User: The target is the CRISPR-associated endoribonuclease Cas2: MYVLIVYDVEEKRVAKVNKFLKTYLNWVQNSVFEGELTEAQLNRIVLWFKGHLDLECDSVLIYTASSEKWLSKRVIGVEKNSTDNIL
The starting binder is a nanobody: EVQLVESGGGLVQAGGSLRLSCAASGFTSSSLFEGWYRQAPGKQRVVVASIFIFGVTEYPDSVKGRFTISRDNAKNTVYLQMNSLKPEDTAVYYCAKIFADRPGELHWGQGTQVTVSS

Predicted complex (target, then binder):
Amino acid sequence: MYVLIVYDVEEKRVAKVNKFLKTYLNWVQNSVFEGELTEAQLNRIVLWFKGHLDLECDSVLIYTASSEKWLSKRVIGVEKNSTDNIL
Amino acid sequence: EVQLVESGGGLVQAGGSLRLSCAASGFTSSSLFEGWYRQAPGKQRVVVASIFIFGVTEYPDSVKGRFTISRDNAKNTVYLQMNSLKPEDTAVYYCAKIFADRPGELHWGQGTQVTVSS
Repeated sequence: MYVLIVYDVEEKRVAKVNKFLKTYLNWVQNSVFEGELTEAQLNRIVLWFKGHLDLECDSVLIYTASSEKWLSKRVIGVEKNSTDNIL
Repeated sequence: EVQLVESGGGLVQAGGSLRLSCAASGFTSSSLFEGWYRQAPGKQRVVVASIFIFGVTEYPDSVKGRFTISRDNAKNTVYLQMNSLKPEDTAVYYCAKIFADRPGELHWGQGTQVTVSS
């Protein structure tokens, strides 16, 4: 399956998340990664996030796409909108 | 705000071709995802083509080899080339995008009707 991951995590965790995701996916820009994953690989990534992030303040968006389904969205941690009111 | 406007739909005989366009207006950041979806009356909206920022494309088996998604970043436009059209391709076609500045939202166009007569 093809996966797009966008994250917004505290600065102290940014480098760790970046290093971890590079073992599975390709860096696109900022806090954005994409690439091909198996279901088992995606499950390992989700478990890693739950074990290493602060789910009260960190946010991960996971989009998955397949030839048979429309884009599925999954949120880990706080659901954040990209808006001007954050900045 | 961003508006997506589809064009290029219409009536075509089976075996024919159409090229759909989706132009974004207003200020946009880079697109993380662009796709074409279709919806027949009374049915769910389903994906028929996807393209990611690295140019990776995905197609369902029902259109693979007949439909091609492409983009022109200079014009901020995404295209769907539809060849060998069949009556079962009749639907409203929508473009959809995810923008980097608002990655939690899938933005939709208004749709364009494609009708394939036998």
Where do they meet?

Model: Mostly along the target's strands. With each chain numbered sequentially, binder L32 and F33 in CDR1 touch target V32 and L71. CDR2 covers target Y2, V28, E34 and A65, while CDR3 forms backbone hydrogen bonds to target Y63 and K73. None of these binders has been made or tested; structures and outcomes alike are computed.

User: Could L32Y, F52M and Y59R together cost the binder some grip?

Model: Yes, the predicted grip loosens. Originally, binder L32 rests on target V32, binder F52 on target Y2 and A65, and binder Y59 grazes target S67. The mutant has no reliable pose, and the mutations' effects cannot be separated.

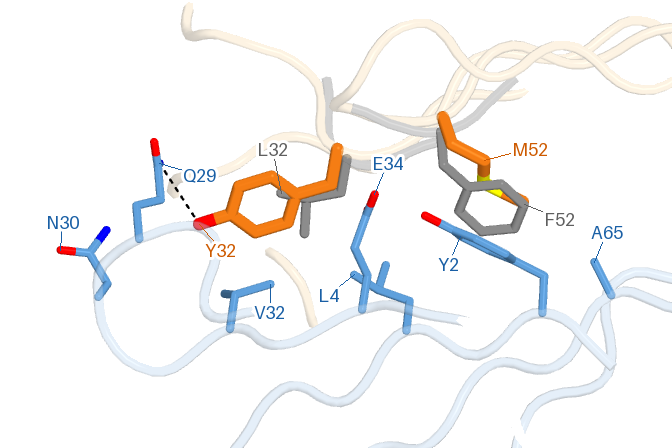
L32Y and F52M near target Y2, V32 and A65, with old side chains gray, new ones orange and target residues blue. In every panel, a dashed line is a polar contact in that particular model; a bond that most other predictions lack is treated as absent in the text.

User: Would it bind better or worse after L32Y, Y59M and I98Y?

Model: Far worse, by prediction. Binder L32 and I98 lie against target V32 and Y63, where tyrosines may be too bulky, but the mutant cannot be placed well enough to tell.

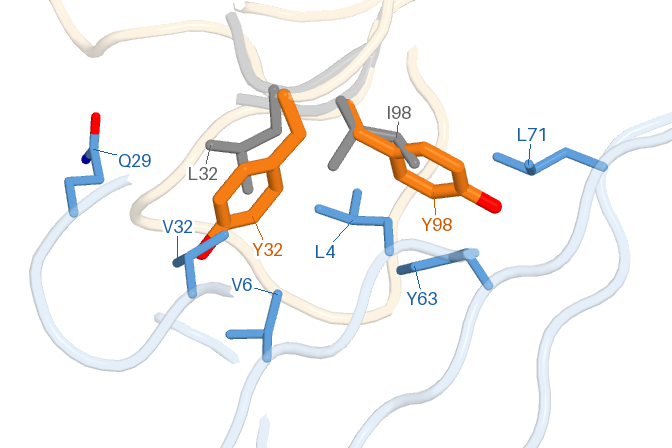
L32Y and I98Y overlaid on the earlier pose, near target V32 and Y63.

User: Tell me what F52M alone does to affinity.

Model: It lowers predicted affinity. The binder loses the ring that meets target Y2 and A65, and its placement becomes uncertain. Flexible methionine probably substitutes poorly for that flat surface.

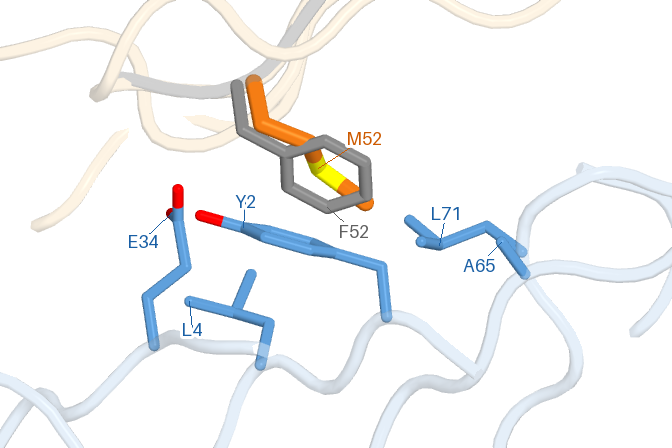
F52M near target Y2, L4 and A65.

User: Are L32R, F52H and D101E expected to increase affinity?

Model: No, a large decrease is expected. Binder D101 has no steady partner, whereas L32 and F52 cover largely nonpolar target surface. Polar replacements plausibly suit it badly, though no dependable pose shows this.

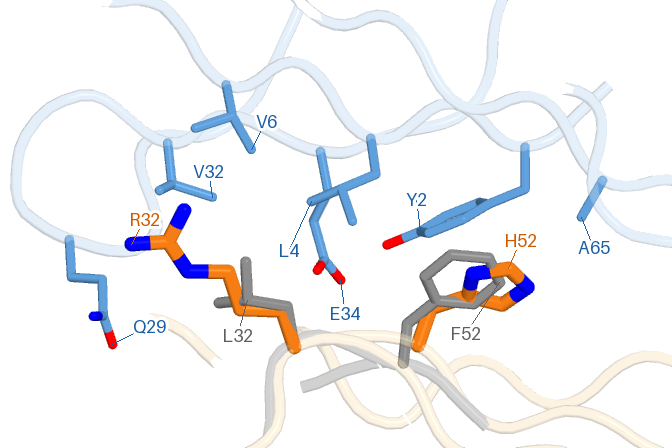
L32R and F52H overlaid on the earlier pose, near target Y2, V32 and A65.

User: Does I98R leave affinity intact?

Model: No, predicted affinity drops sharply. Binder I98 sits against target Y63. Arginine's contacts are unresolved, but burying a long, charged side chain there is probably costly.

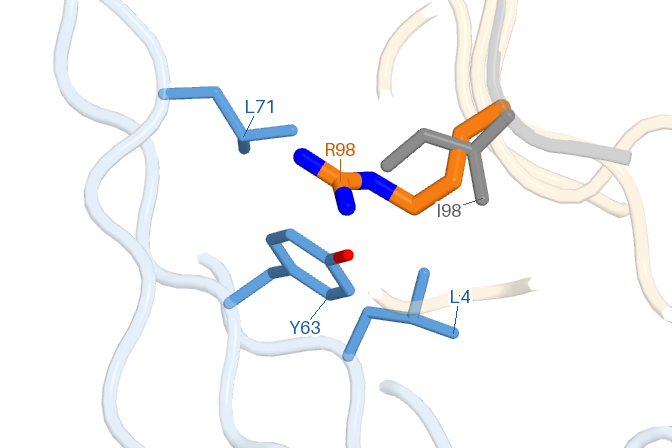
I98R overlaid on the earlier pose, near target L4, Y63 and L71.

User: Is the F54L mutant a worse binder than the start?

Model: No, it is predicted to bind better, and becomes the working design. Leucine gives up target N26 but keeps the packing against target V28 and E34 and the backbone hydrogen bond to E34. A smaller nonpolar side chain may simply fit more comfortably.

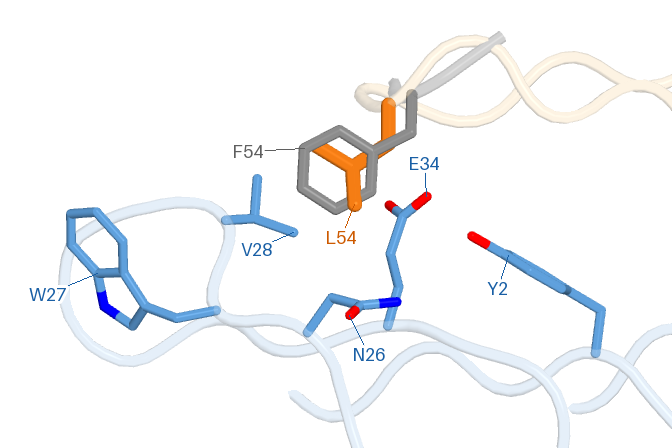
F54L near target N26, V28 and E34.

User: Could V56W loosen the working design's grip?

Model: No, the modelled grip tightens, so W56 is kept. Valine touches target Y2; tryptophan also reaches target E36, and that broader coverage may help. Binder E58 also leaves the like-charged target E36. Elsewhere, binder Y37 and L106 pick up target L87 and I86, while binder R45 loses target W70.

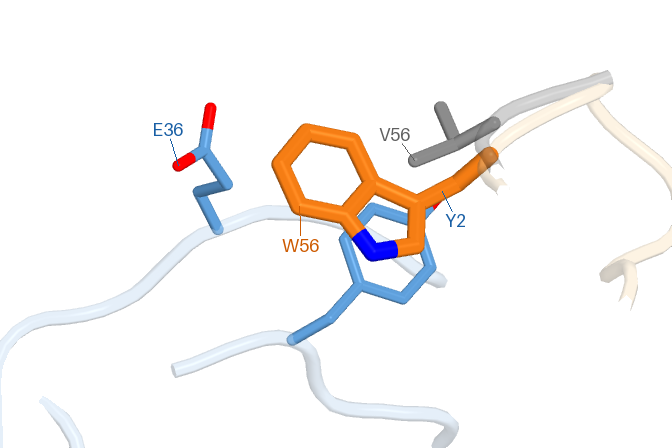
V56W near target Y2 and E36.

User: Would binding be better or worse after I53K, E58I and G104L?

Model: Better, by prediction, and all three join the working design. Binder K53 keeps target V28, adding a hydrogen bond to target Q29 and a backbone one to target E34. Binder I58 settles onto target A65 and S67, where glutamate only skims A65. Binder L104 retains glycine's backbone bond to target K73, adds one to target Y63, and contacts target L61, E79, K80 and N81. This mutant alone cannot apportion the credit.

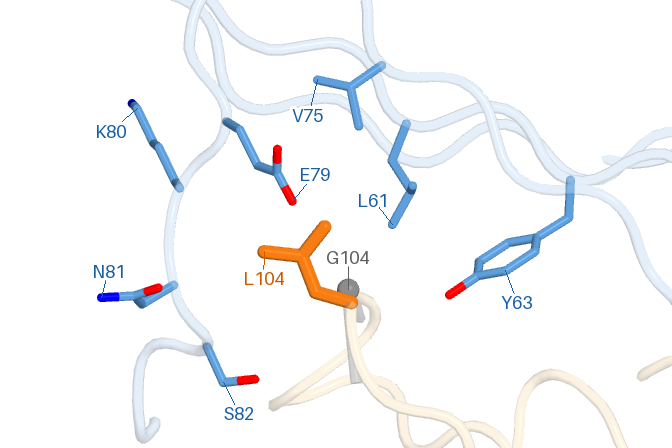
G104L near target L61, Y63, E79, K80 and N81.

User: Tell me what L54Y does to affinity.

Model: It greatly lowers computed affinity. Tyrosine keeps leucine's contacts and adds a hydrogen bond to the backbone of target W27, but the binder shifts. Despite new contacts elsewhere, binder S30 and K53 lose their bonds to target Q29, and binder P103 leaves target L61. The larger side chain seems to fit only at the wider interface's expense.

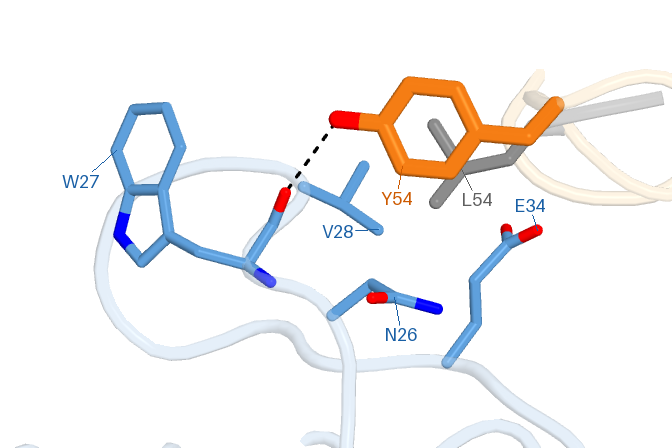
L54Y near target W27, V28 and E34.

User: Is L104E expected to increase affinity?

Model: No, little change is expected, and L104 stays. Glutamate loses leucine's packing on target L61, E79 and K80, but hydrogen-bonds to target N81 and preserves the backbone bonds to target Y63 and K73. The backbone may matter most here.

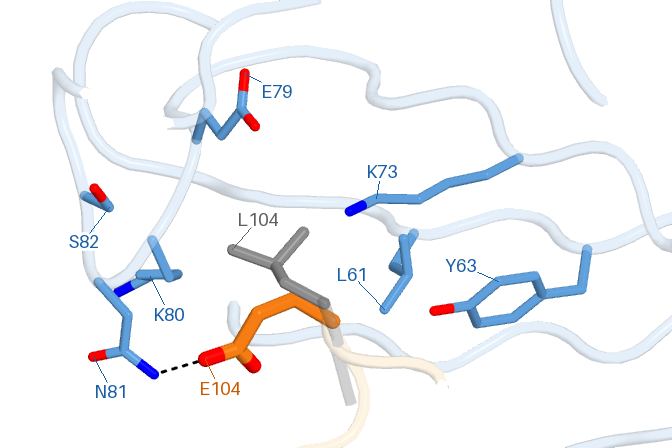
L104E near target Y63, K73 and N81.

User: Does E105Q leave affinity intact?

Model: Yes, predicted affinity is about the same, and E105 stays. Either side chain only brushes target Y63, so the charge probably contributes little.

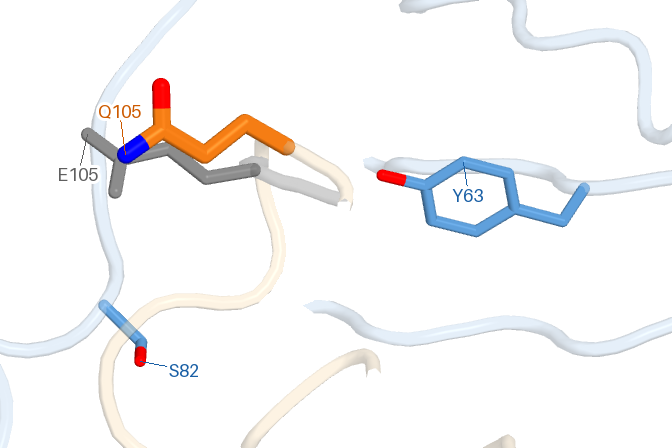
E105Q near target Y63 and S82.

User: Is a mutant with F52L, L54F and Y59R worse than the working design?

Model: Yes, it is predicted to bind far worse, with no trustworthy pose. Binder F52 now nestles among target Y2, L4, A65 and L71, a space leucine may underfill. L54F also undoes an earlier gain, while binder Y59 hardly reaches target S67. Their separate shares are unknown.

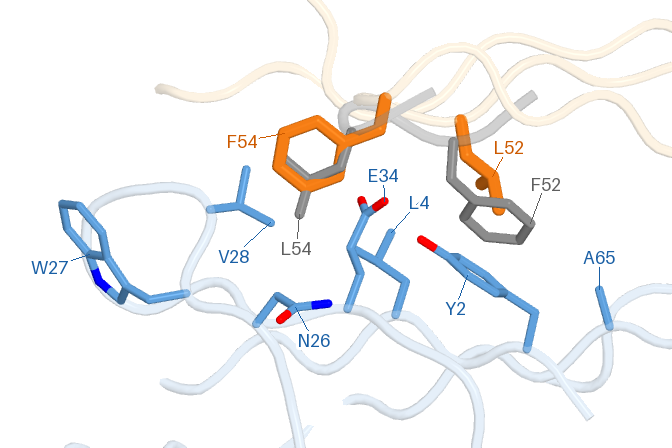
F52L and L54F near target Y2, V28, E34 and A65.

User: Could L104G cost the binder some grip?

Model: No, the predicted grip stays about as before, and the working design keeps L104. Glycine sheds leucine's packing and the bond to target Y63, retaining the backbone bond to target K73. This suggests the earlier triple mutant owes its gain mainly to I53K, E58I or both.

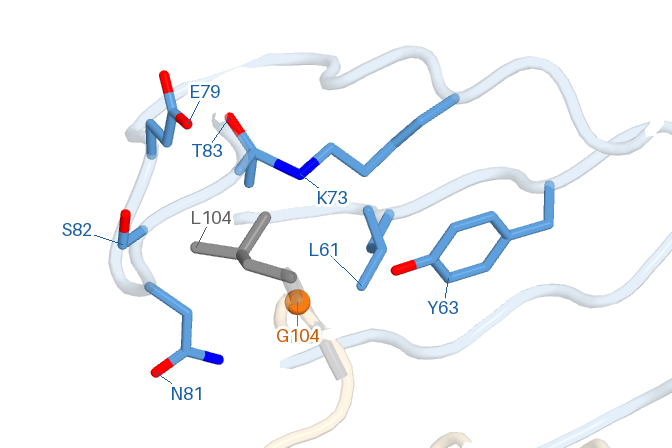
L104G near target L61, Y63 and K73.

User: Would it bind better or worse after E105Y?

Model: Worse, the prediction says. Tyrosine grazes target D84 instead of Y63. Binder L104 and L106 gain target V6 and L87, but binder P103 loses target V6, L61 and its backbone bond to Y63. The bulky ring apparently disturbs how CDR3 sits.

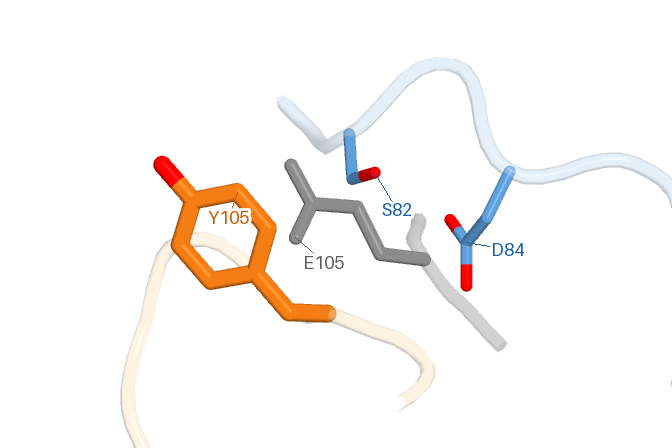
E105Y near target S82 and D84.

User: Tell me what L32T, F33H and Y59W do to affinity.

Model: They lower predicted affinity steeply, leaving the pose uncertain. Binder L32 and F33 cover target L4, V32 and L71, a greasy patch that threonine and histidine probably suit less well. Tryptophan replacing the peripheral binder Y59 could also contribute.

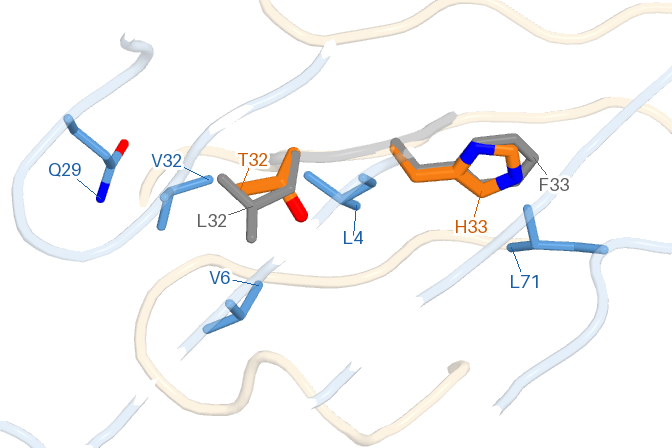
L32T and F33H overlaid on the earlier pose, near target L4, V32 and L71.

User: Is L54N expected to increase affinity?

Model: No, a large decrease is expected. Asparagine hydrogen-bonds to target Y2 and E34, but loses leucine's packing on target V28 and its backbone bond to E34. As with tyrosine, the binder shifts, and its S30 and K53 release target Q29. The new contacts seemingly cannot compensate.

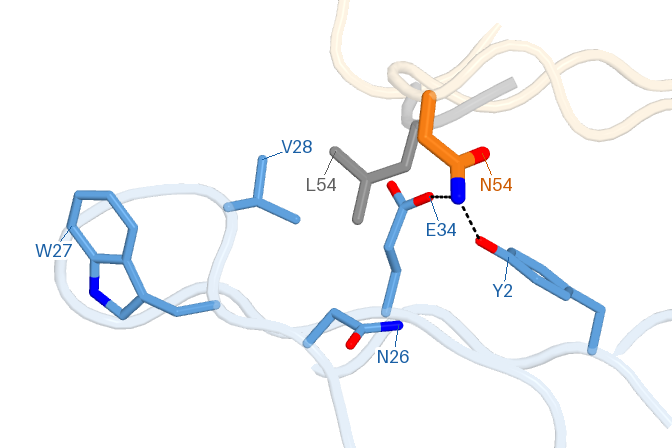
L54N near target Y2, V28 and E34.

User: Does L104P leave affinity intact?

Model: No, modelled affinity drops. Binder P104 contacts target V6, L61 and Y63, all of which binder P103 loses. Leucine's packing on target E79 through N81 goes too, as does the backbone bond to target K73, which glycine, leucine and glutamate all make. Proline's rigidity and missing amide hydrogen may explain this.

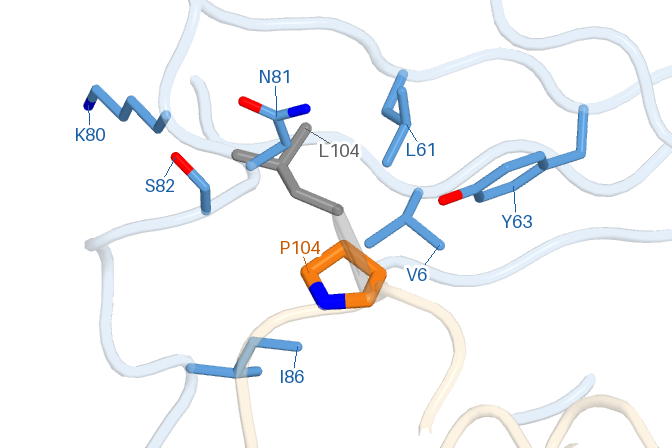
L104P near target V6, L61 and Y63.

User: Is the binder worse after F52N, I58T and R102L than the working design?

Model: Yes, it is predicted to bind far worse, and cannot be placed confidently. Small polar side chains replace binder F52 and I58, likely weakening the packing around target A65. Binder R102 only skims target S82 and T83, though its role is not isolated.

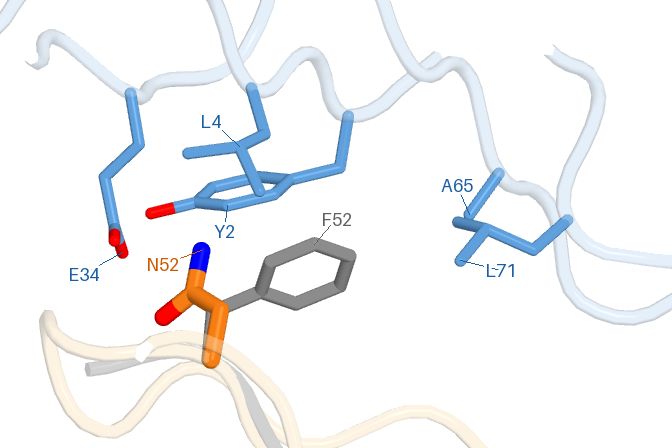
F52N overlaid on the earlier pose, near target Y2, L4, A65 and L71.

User: Which design comes out best overall?

Model: The one carrying I53K, F54L, V56W, E58I and G104L, predicted to bind far better than the start, with a confidently modelled interface: EVQLVESGGGLVQAGGSLRLSCAASGFTSSSLFEGWYRQAPGKQRVVVASIFKLGWTIYPDSVKGRFTISRDNAKNTVYLQMNSLKPEDTAVYYCAKIFADRPLELHWGQGTQVTVSS

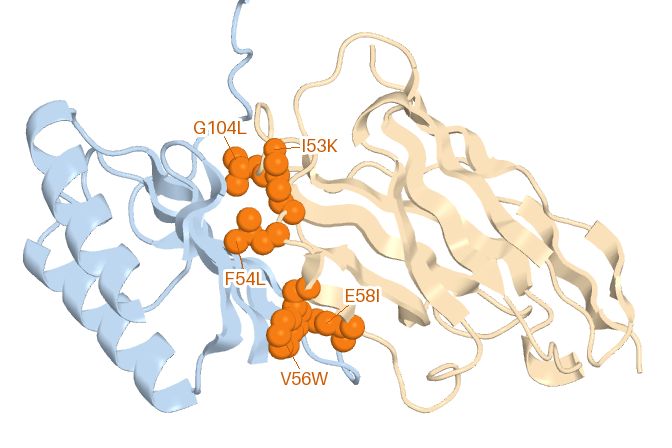
The whole complex, with the target pale blue, the binder pale orange and side chains that differ from the start as orange spheres.

User: What does this target want from a binder?

Model: The predictions favor fitted nonpolar side chains over the target's strands, supported by hydrogen bonds. In CDR2, that means aromatic F52 against target Y2, L4, A65 and L71, medium-sized L54 against target V28 and E34, and broad W56 over target Y2 and E36. Binder K53, bonding to target Q29, and binder I58, on target A65, appear favorable when taken together.

The predictions also favor keeping binder L32, F33 and I98 hydrophobic, although the first two change only alongside other mutations. The binder's framework residues Y37, R45 and W108 gather around target W70. In CDR3, P103's contacts and the backbone bond from position 104 to target K73 seem to matter more than side-chain packing at 104.

The changes to avoid in the binder, on these predictions, are replacing F52, arginine at 98, an aromatic ring or asparagine at 54, proline at 104 and tyrosine at 105. An added hydrogen bond appears to be a poor trade when it shifts the rest of the interface.